Fitting an antibody to the helical face of a phage protein

The surface this antibody covered was mostly helix, a stretch of isoleucine, tyrosine and threonine side chains mixed with charged glutamates and arginines. It belonged to a coil containing protein from an unclassified Caudoviricetes phage.

Target sequence: MNTKDLNIIRTEHEINAIIFAVDGGWVKRRNLRAKLVDATNRLINERIDALRKEIRKLKAEGKKERDLIGMYSQITMLEIRKI

Starting antibody Fv: VH: DVQLQESGPSLVKPSQTLSLTCSVTGDSVSSNYWSWIRKFPGNRLEYMGYVLFSGSKYYNPSLKSRISITRDTSKNQYYLDLNSVTTEDTATYYCANGNYFYWGQGTLVTVSA VL: DIVLTQSPATLSVTPGNSVSLSCRASQSVEGFLHWYQQKSHESPRLLIKYVSVLESGIPSRFSGSGSGTDFTLSINSVETEDFGMYFCQQNLQKPLTFGGGTKLEIK

Modelled complex:
């Protein structure tokens, strides 16, 4: 497990904090927001890909869908968080 | 157990905005995510979009800027607004919850002059 | 969009016989495939989640199988309460999509 998995919610909070920090500032909010969104979505996709690979591995080892519901649910929750 | 109940007008005129309410009991709209789905005559189902616990939203591109999904956490409700309706928007509208869906009762909305 | 094609559109069966309903995806949906039943004047009801996992309270005569792009809902010894519409649904990729449905009716 790496820190990327623990940081997805914090990445959303980091986006909000950065936007608040530049509120009324000289930085173009649209460009900064787009970059932060892209970085967040990239980390989410990397996490999803890792889970999908692990699911395929576990299915090849004989695990059944009912044993994998937790991982399926994590993927779905990650997908709905993409900005 | 989560219960979902749709409410709103059953008849809307073309070009108006279709507005529906989903009342939620047994869970909070500030947790999880909450969906709208519609079923057309002829049994075709279309996923319309969701509102997330954080207030973030997703809309099916097929509906473009016509759709708005919002929520009121103090009333434990979430809402569908569909602008500029035509007769092709006649459908049974469902609110739904979860990764795999648990459905409300559904409400038929007819768009007719 | 991922298109789910259900076949047949209508399936006539005598109670007591077994049937299989097909759902074919235009691209792999992996294990993100679910089945619903909708009887007349009712809301859809979840039968099977994640291809093969039977929802609590659903009779064991229902089962699901398949992988990738080809999925099957099986009903062993159909009962009169089973007649109605059946839909498959994928949630691997947005927008979420449904199959066109199979109507199960009495022969």
């Amino acid at each position: 497990m790496n820190t990327k998995d623990l940081n997805i919610i914090r990445t959303e909070h980091e986006i909000n904090a950065i936007i608040f920090a530049v509120d009324g500032g000289w930085v173009k909010r649209r460009n900064l927001r787009a970059k932060l969104v892209d970085a967040t979505n990239r980390l989410i996709n990397e996490r999803i890909d890792a889970l999908r690979k692990e699911i395929r591995k576990l299915k090849a080892e004989g695990k059944k869908e009912r044993d994998l519901i937790g991982m399926y649910s994590q993927i779905t929750m990650l997908e709905i968080r993409k900005i | 157990d989560v219960q979902l109940q749709e409410s709103g007008p059953s008849l809307v005129k073309p070009s108006q905005t279709l507005s529906l309410t989903c009342s939620v009991t047994g869970d909070s709209v500030s947790s999880n995510y909450w969906s709208w789905i519609r079923k057309f005559p002829g049994n075709r189902l279309e996923y319309m979009g969701y509102v997330l616990f954080s207030g973030s939203k997703y809309y099916n591109p097929s509906l473009k800027s016509r759709i708005s999904i919002t929520r009121d956490t103090s009333k434990n409700q979430y809402y569908l607004d569909l602008n500029s309706v035509t007769t092709e928007d006649t459908a049974t509208y469902y609110c739904a919850n979860g990764n795999y869906f648990y459905w409300g009762q559904g409400t038929l909305v007819t768009v007719s002059a | 969009d991922i298109v789910l094609t259900q076949s047949p559109a209508t399936l006539s069966v005598t109670p007591g016989n077994s049937v299989s309903l097909s759902c074919r995806a235009s691209q792999s949906v992996e294990g993100f495939l679910h089945w619903y039943q909708q009887k007349s004047h009712e809301s859809p009801r979840l039968l099977i989640k994640y291809v093969s996992v039977l929802e609590s309270g659903i009779p064991s005569r229902f089962s699901g199988s398949g992988s990738g792009t080809d999925f099957t809902l099986s009903i062993n010894s159909v009962e009169t309460e089973d007649f109605g519409m059946y839909f498959c649904q994928q949630n691997l990729q947005k927008p979420l999509t449904f199959g066109g449905g199979t109507k199960l009716e009495i022969k």

HC and LC mark the antibody's heavy and light chains, each numbered sequentially. All structures were computed, as was every verdict on whether binding rose, fell or held, and none was measured.

In the starting model, the heavy chain gathered around target Ile80 and Thr76. The light chain covered target Glu65, Arg66, Ile69, Tyr72 and Ile75, and also reached Arg52 and Glu79. Each mutant was built on the running best, initially this design.

1. The first mutant combined LC S52T, V53S and Q93P. LC Ser52 had hydrogen-bonded to target Glu65, LC Val53 had rested against target Glu65, Arg66 and Ile69, and LC Gln93 had no lasting contact. Predicted binding with these mutations worsened sharply. The antibody could not be placed reliably, so its new contacts were unknown. Serine may have offered too little nonpolar surface to replace valine.

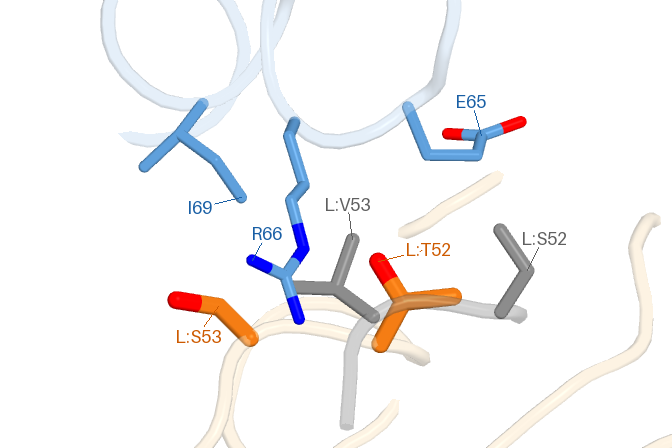
LC V53S and S52T beside target Glu65, Arg66 and Ile69, with old side chains in gray, new ones in orange and target residues in blue. In every panel, a dashed line is a polar contact in that particular model; the text goes by what most predictions agree on, which may be fewer bonds.

2. LC S52R replaced the same hydrogen-bonding serine, while LC L92N replaced a leucine that grazed target Arg52 and Glu79. Once both were made, the modelled interaction was badly undermined, and the starting design stayed. No trustworthy pose emerged. A long arginine might not have fitted where serine did, even beside a glutamate, but either mutation could have been responsible.

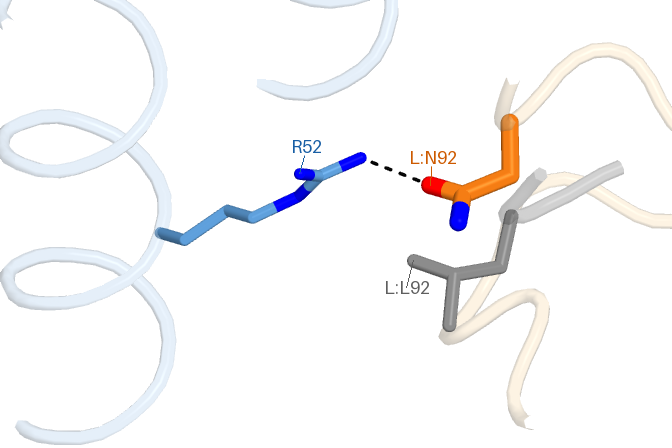
LC L92N beside target Arg52.

3. HC L52Y came with LC L33F and L96V. HC Leu52 had leaned on target Ile80, while neither LC leucine had a steady target contact. In the model, these mutations appeared to leave the antibody better at binding, and it became the running best. HC Tyr52 kept the Ile80 contact and added target Met77 and Arg81. Its broad ring plausibly suited those long side chains, although the LC mutations could have helped indirectly.

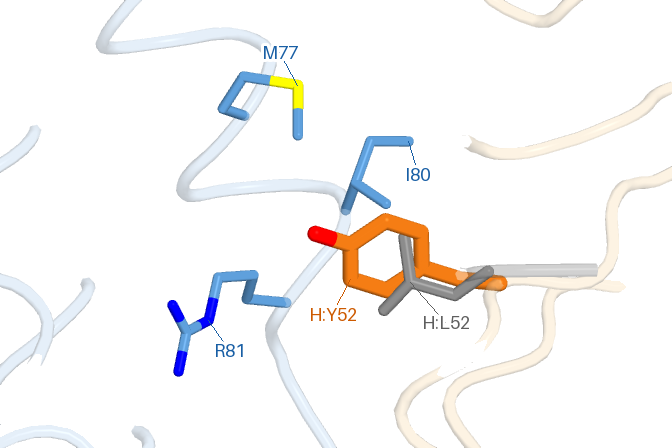
HC L52Y with target Met77, Ile80 and Arg81.

4. This mutant carried HC K57T with LC V51I and N91H. HC Lys57 had no regular partner on the target, LC Val51 had touched target Glu65, and LC Asn91 had brushed target Thr76. Following the mutations, the complex showed impaired predicted binding. LC Ile51 still met Glu65 and LC His91 made fuller contact with Thr76, so the contacts did not explain the decline.

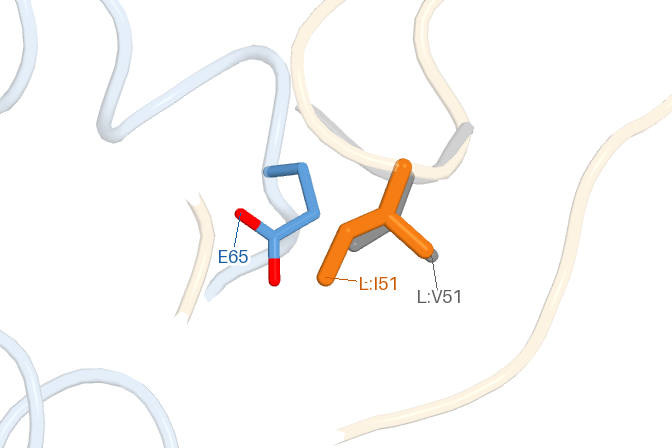
LC V51I beside target Glu65.

5. HC S56T was joined by LC E30D and S52A. HC Ser56 had skimmed target Ile80, Arg81 and Lys82, LC Glu30 had formed a salt bridge with target Arg52, and LC Ser52 had hydrogen-bonded to target Glu65. The combination was worth a look because it impaired computed binding. Both polar links disappeared, as did LC Val51's packing against Glu65, while HC Thr56 stayed peripheral. Aspartate was probably too short to hold the bridge, and alanine had no hydroxyl to offer.

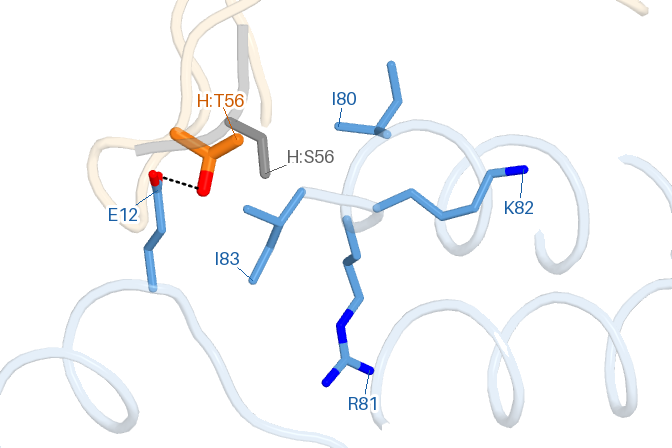
HC S56T with target Glu12, Ile80, Arg81, Lys82 and Ile83.

6. LC V51I and N91H returned, now with LC L92I. The valine had sat against target Glu65, while the asparagine and leucine had only grazed target Thr76 and Arg52, respectively. Modelled binding with this trio worsened. LC Ile51 and Ile92 matched their predecessors' contacts and LC His91 again pressed on Thr76, but LC Ser52 lost its hydrogen bond to Glu65. The larger histidine may have shifted the fit, though it was never tested alone.

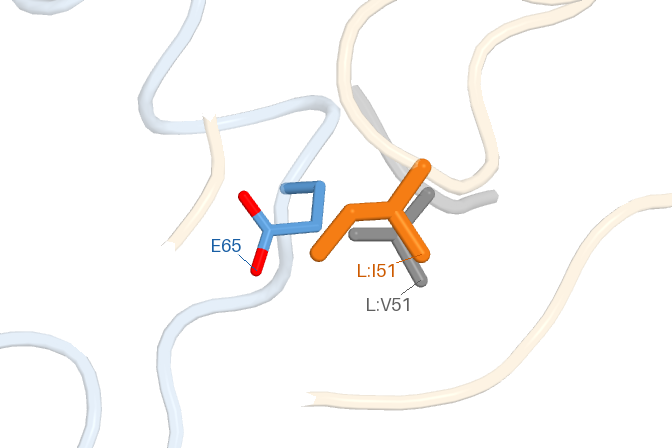
LC V51I and target Glu65.

7. HC Y50F and LC V51M altered a tyrosine lying against target Ile80 and a valine lying against target Glu65. Once they were made, the predicted interaction was severely weakened. The model gave no dependable arrangement of the complex, leaving the missing tyrosine hydroxyl and the longer, more flexible methionine both as suspects.

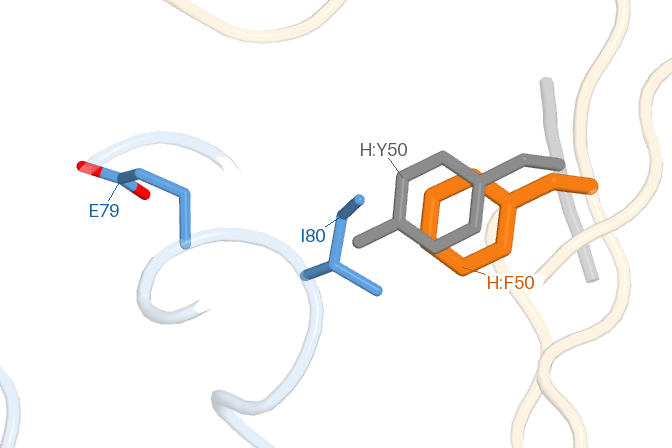
HC Y50F with target Glu79 and Ile80.

8. LC S52N and K94Y replaced the serine bonded to target Glu65 and a lysine that by then only brushed target Glu79. In the model, the pair appeared to leave the antibody worse at binding. LC Asn52 touched Glu65 without the hydrogen bond, LC Tyr94 scarcely reached target Ile80, and LC Val51 lost its packing against Glu65. A new contact between HC Tyr33 and target Thr76 apparently did not make up for this.

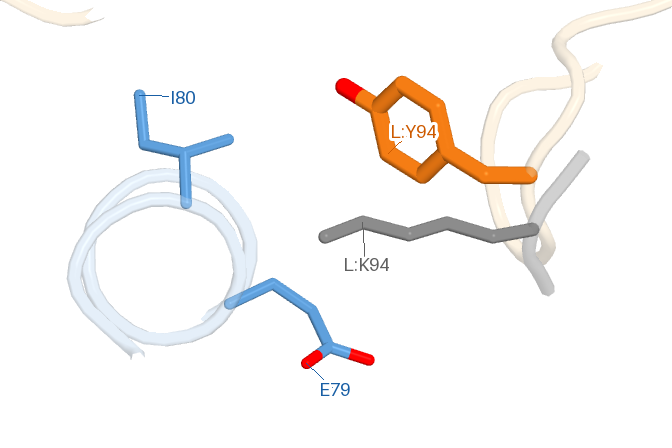
LC K94Y with target Glu79 and Ile80.

9. HC F53Q and Y100L were combined with LC L92I, still on mutant 3. Neither HC ring had a steady target contact, and LC Leu92 had just reached target Arg52. Following these mutations, the complex showed improved predicted binding and became the running best. LC Ile92 packed against Arg52 and hydrogen-bonded to it through its own backbone, while HC Ser56 bonded to the backbone of target Ile80. These gains may have outweighed the loss of LC Glu30's bridge to Arg52 and the hold of LC Val51 and Ser52 on target Glu65. L92I had made no such contacts in mutant 6, so its surroundings probably mattered.

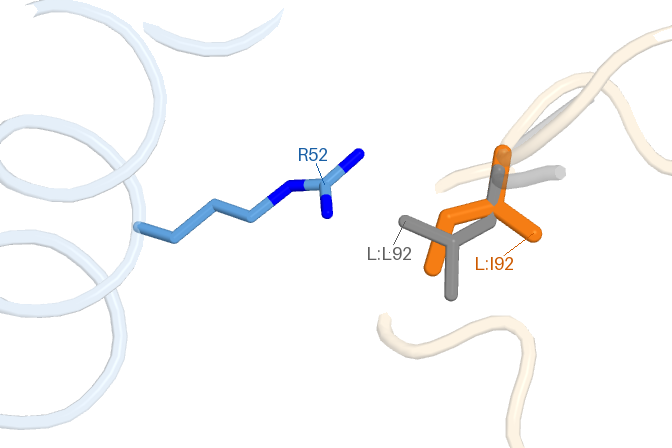
LC L92I beside target Arg52.

10. LC V51I was next paired with LC P95L. LC Val51 had become only a faint contact for target Glu65, and LC Pro95 had no stable partner on the target. The pair deserved a look because it improved computed binding, and it was carried forward as the running best. LC Ile51 packed against Glu65, LC Lys94 met target Glu79, and LC Glu30 moved its salt bridge from target Arg56 back to Arg52, although LC Ile92 lost its backbone bond. Isoleucine's extra carbon may have closed a gap, or removing proline may have let its loop resettle. Since V51I had also appeared in two weaker mutants, it could not take the credit alone.

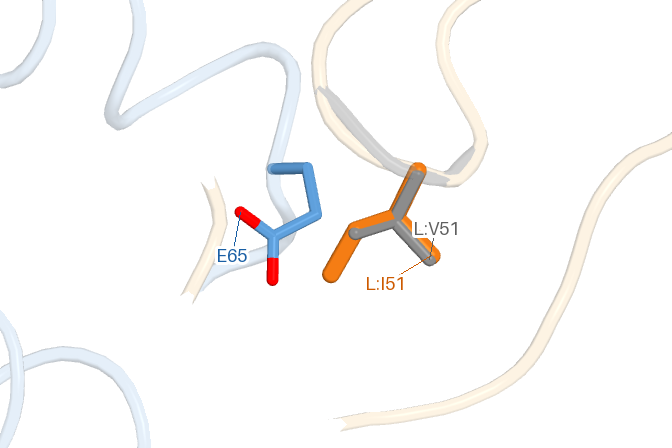
LC V51I beside target Glu65, with the earlier antibody laid onto the mutant's pose.

11. LC S52F, V53M and L54V changed consecutive residues. The valine had covered target Glu65, Arg66 and Ile69, while the serine had grazed Glu65 and the leucine Arg66. Predicted binding with this set fell steeply. LC Phe52 met Glu65, but LC Met53 kept only Arg66 and Ile69, LC Val54 had no steady contact, and LC Lys94 slipped from target Glu79. The added bulk at LC 52 and 53 may have unseated the loop.

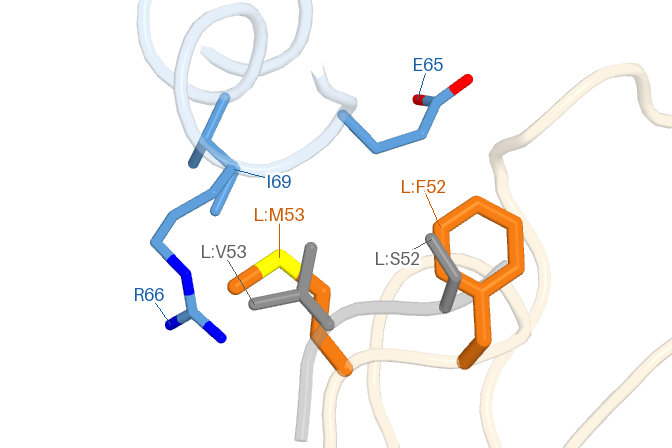
LC V53M and S52F with target Glu65, Arg66 and Ile69.

12. HC Y52D came with LC S52D and Q93G. HC Tyr52 had spanned target Met77, Ile80 and Arg81, hydrogen-bonding to the last, while LC Ser52 and Gln93 had lightly touched target Glu65 and Glu79, respectively. Once these mutations were made, the modelled interaction was roughly preserved, and the running best stayed. HC Asp52 only grazed Ile80, but LC Asp52 packed against Glu65 and HC Ser54 found target Thr11. Either those contacts compensated or the tyrosine mattered less than its reach suggested.

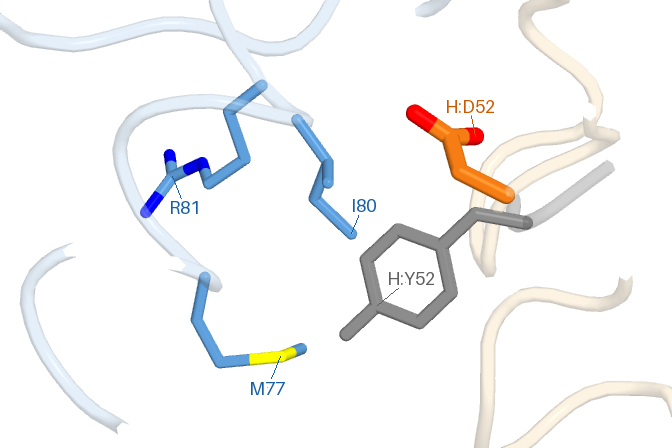
HC Y52D with target Met77, Ile80 and Arg81.

13. This mutant carried HC Y50W and S56Y with LC Y50L. HC Tyr50 had packed against target Ile80 and hydrogen-bonded to its backbone, HC Ser56 had skimmed target Ile19, Ile80 and Arg81, and LC Tyr50 had covered target Ile69 and Tyr72. In the model, the antibody appeared far worse at binding. HC Trp50 kept the packing but lost the bond, a plausible cost even though HC Tyr56 touched Arg81 and bonded to the backbone of target Glu12. LC Leu50 kept both partners, but LC Val53 lost Ile69 and LC Lys94 lost target Glu79.

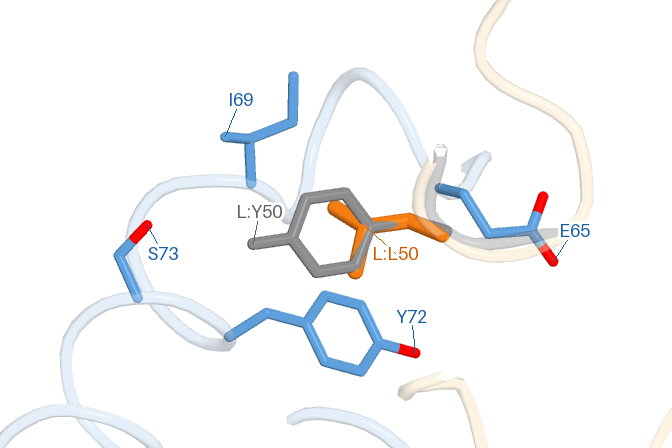
LC Y50L with target Glu65, Ile69, Tyr72 and Ser73.

14. HC Y33W and Y50M were combined with LC V53Q. HC Tyr33 had rested on target Met77 and Ile80, HC Tyr50 had held Ile80 by packing and a hydrogen bond, and LC Val53 had met target Glu65, Arg66 and Ile69. Following the mutations, the complex showed greatly impaired predicted binding. Its pose was too uncertain to read, but disturbing both hydrophobic patches together was a plausible cause.

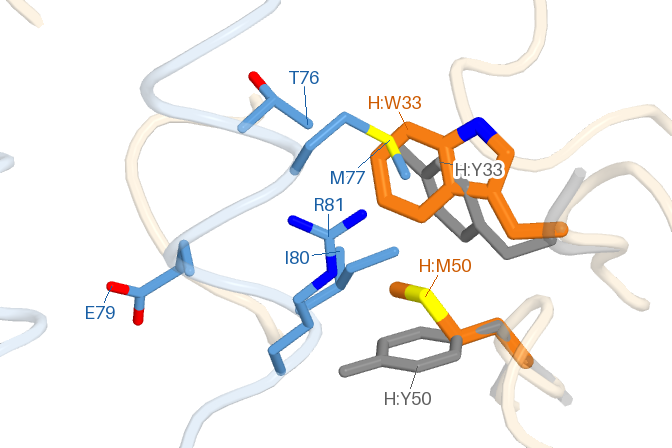
HC Y33W and Y50M with target Thr76, Met77, Glu79, Ile80 and Arg81, with the mutant laid onto the earlier design's pose.

15. HC Y50T, S54R and G55W replaced the tyrosine bonded to target Ile80, a serine lying against target Phe20 and a glycine grazing target Asp23. The set merited a look because it impaired computed binding. HC Thr50 touched Ile80 without the hydrogen bond, probably because its hydroxyl could not reach. HC Arg54 found no steady partner, and HC Trp55 only brushed target Asn16. Elsewhere, HC Tyr33 traded Ile80 for target Thr76, and LC Glu30 lost its packing against target Arg52.

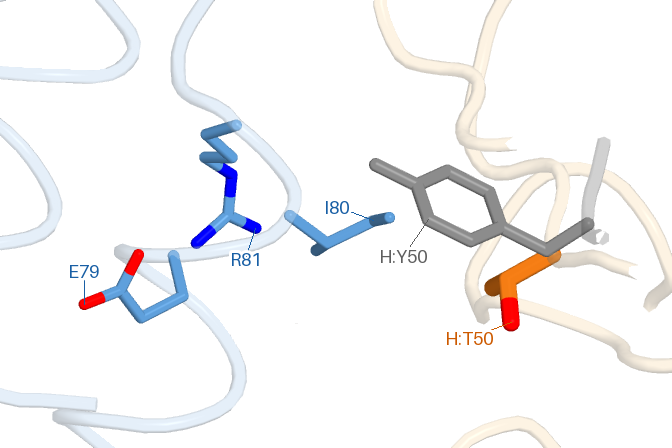
HC Y50T with target Glu79, Ile80 and Arg81.

16. HC Y52L came with LC F32H and I92A. HC Tyr52 had engaged target Met77, Ile80 and Arg81, LC Phe32 had lain against target Tyr72 and Ile75, and LC Ile92 had only skimmed target Arg52 and Glu79. Predicted binding with these mutations held about level, leaving the running best in place. HC Leu52 still packed against Ile80 and Arg81, LC His32 kept both partners, and LC Ala92 grazed Glu79. A new hydrogen bond from HC Gln53 to Arg81 may have replaced the tyrosine's.

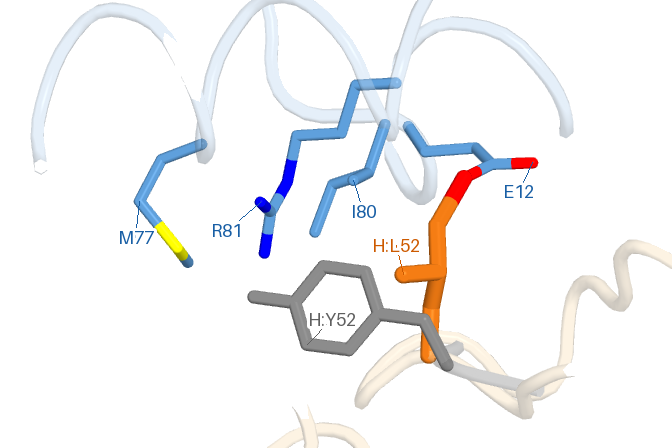
HC Y52L with target Glu12, Met77, Ile80 and Arg81.

17. LC E30Y, F32Y and V53W replaced the glutamate bridged to target Arg52, the phenylalanine on target Tyr72 and Ile75, and the valine on target Glu65, Arg66 and Ile69. Once they were made, the modelled interaction was heavily undermined. No reliable pose was available to show why, but tyrosine could not supply the lost negative charge, and tryptophan may have been too large for the valine's place.

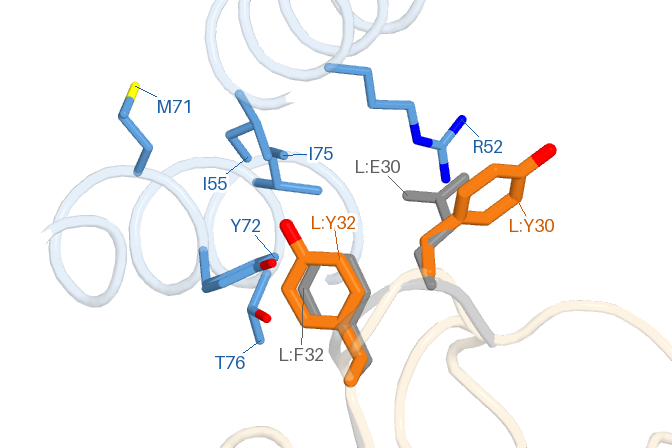
LC F32Y and E30Y near target Arg52, Tyr72 and Ile75, with the mutant laid onto the earlier design's pose.

The best design overall was mutant 10, predicted to bind far better than the start and modelled with a confident interface. It carried HC L52Y, F53Q and Y100L, together with LC L33F, V51I, L92I, P95L and L96V.

Final sequence: VH: DVQLQESGPSLVKPSQTLSLTCSVTGDSVSSNYWSWIRKFPGNRLEYMGYVYQSGSKYYNPSLKSRISITRDTSKNQYYLDLNSVTTEDTATYYCANGNLFYWGQGTLVTVSA VL: DIVLTQSPATLSVTPGNSVSLSCRASQSVEGFFHWYQQKSHESPRLLIKYISVLESGIPSRFSGSGSGTDFTLSINSVETEDFGMYFCQQNIQKLVTFGGGTKLEIK

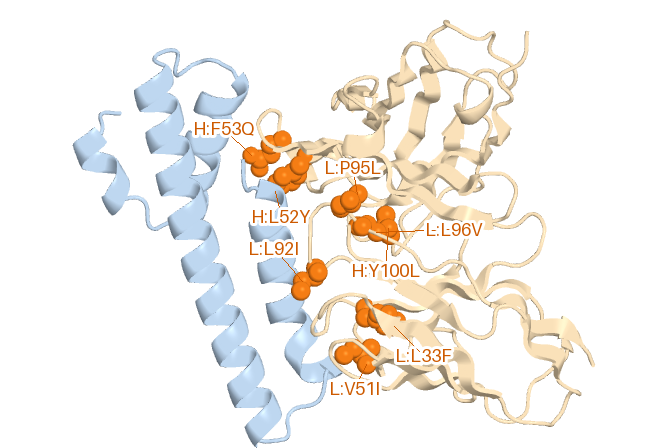
The final complex, with the target in pale blue, the antibody in pale orange and side chains that differ from the start as orange spheres.

Because mutations always came in groups, the lessons for single positions remained inferences. On the heavy chain, the predictions favored aromatic packing around target Met77 and Ile80, with HC Tyr33 touching both and HC Tyr50 adding a hydrogen bond to the Ile80 backbone. Every mutant that replaced HC Tyr50 fared worse. HC Tyr52 extended this patch to target Arg81, although mutants with leucine or aspartate there held level, and the small HC Ser54 sat against target Phe20.

On the light chain, the predictions favored compact, branched side chains beside target Glu65, Arg66 and Ile69, namely LC Ile51 and especially Val53. Rings at LC 50 and 32 covered target Ile69, Tyr72 and Ile75, with histidine tolerated at LC 32. A full-length glutamate at LC 30 paired with target Arg52, while LC Lys94 lay against target Glu79 and Ile80 and bonded to the backbone of target Lys82. The changes to avoid, by these predictions, were replacing HC Tyr50, making LC 53 polar or bulky, shortening or neutralizing LC Glu30, and possibly placing histidine at LC 91.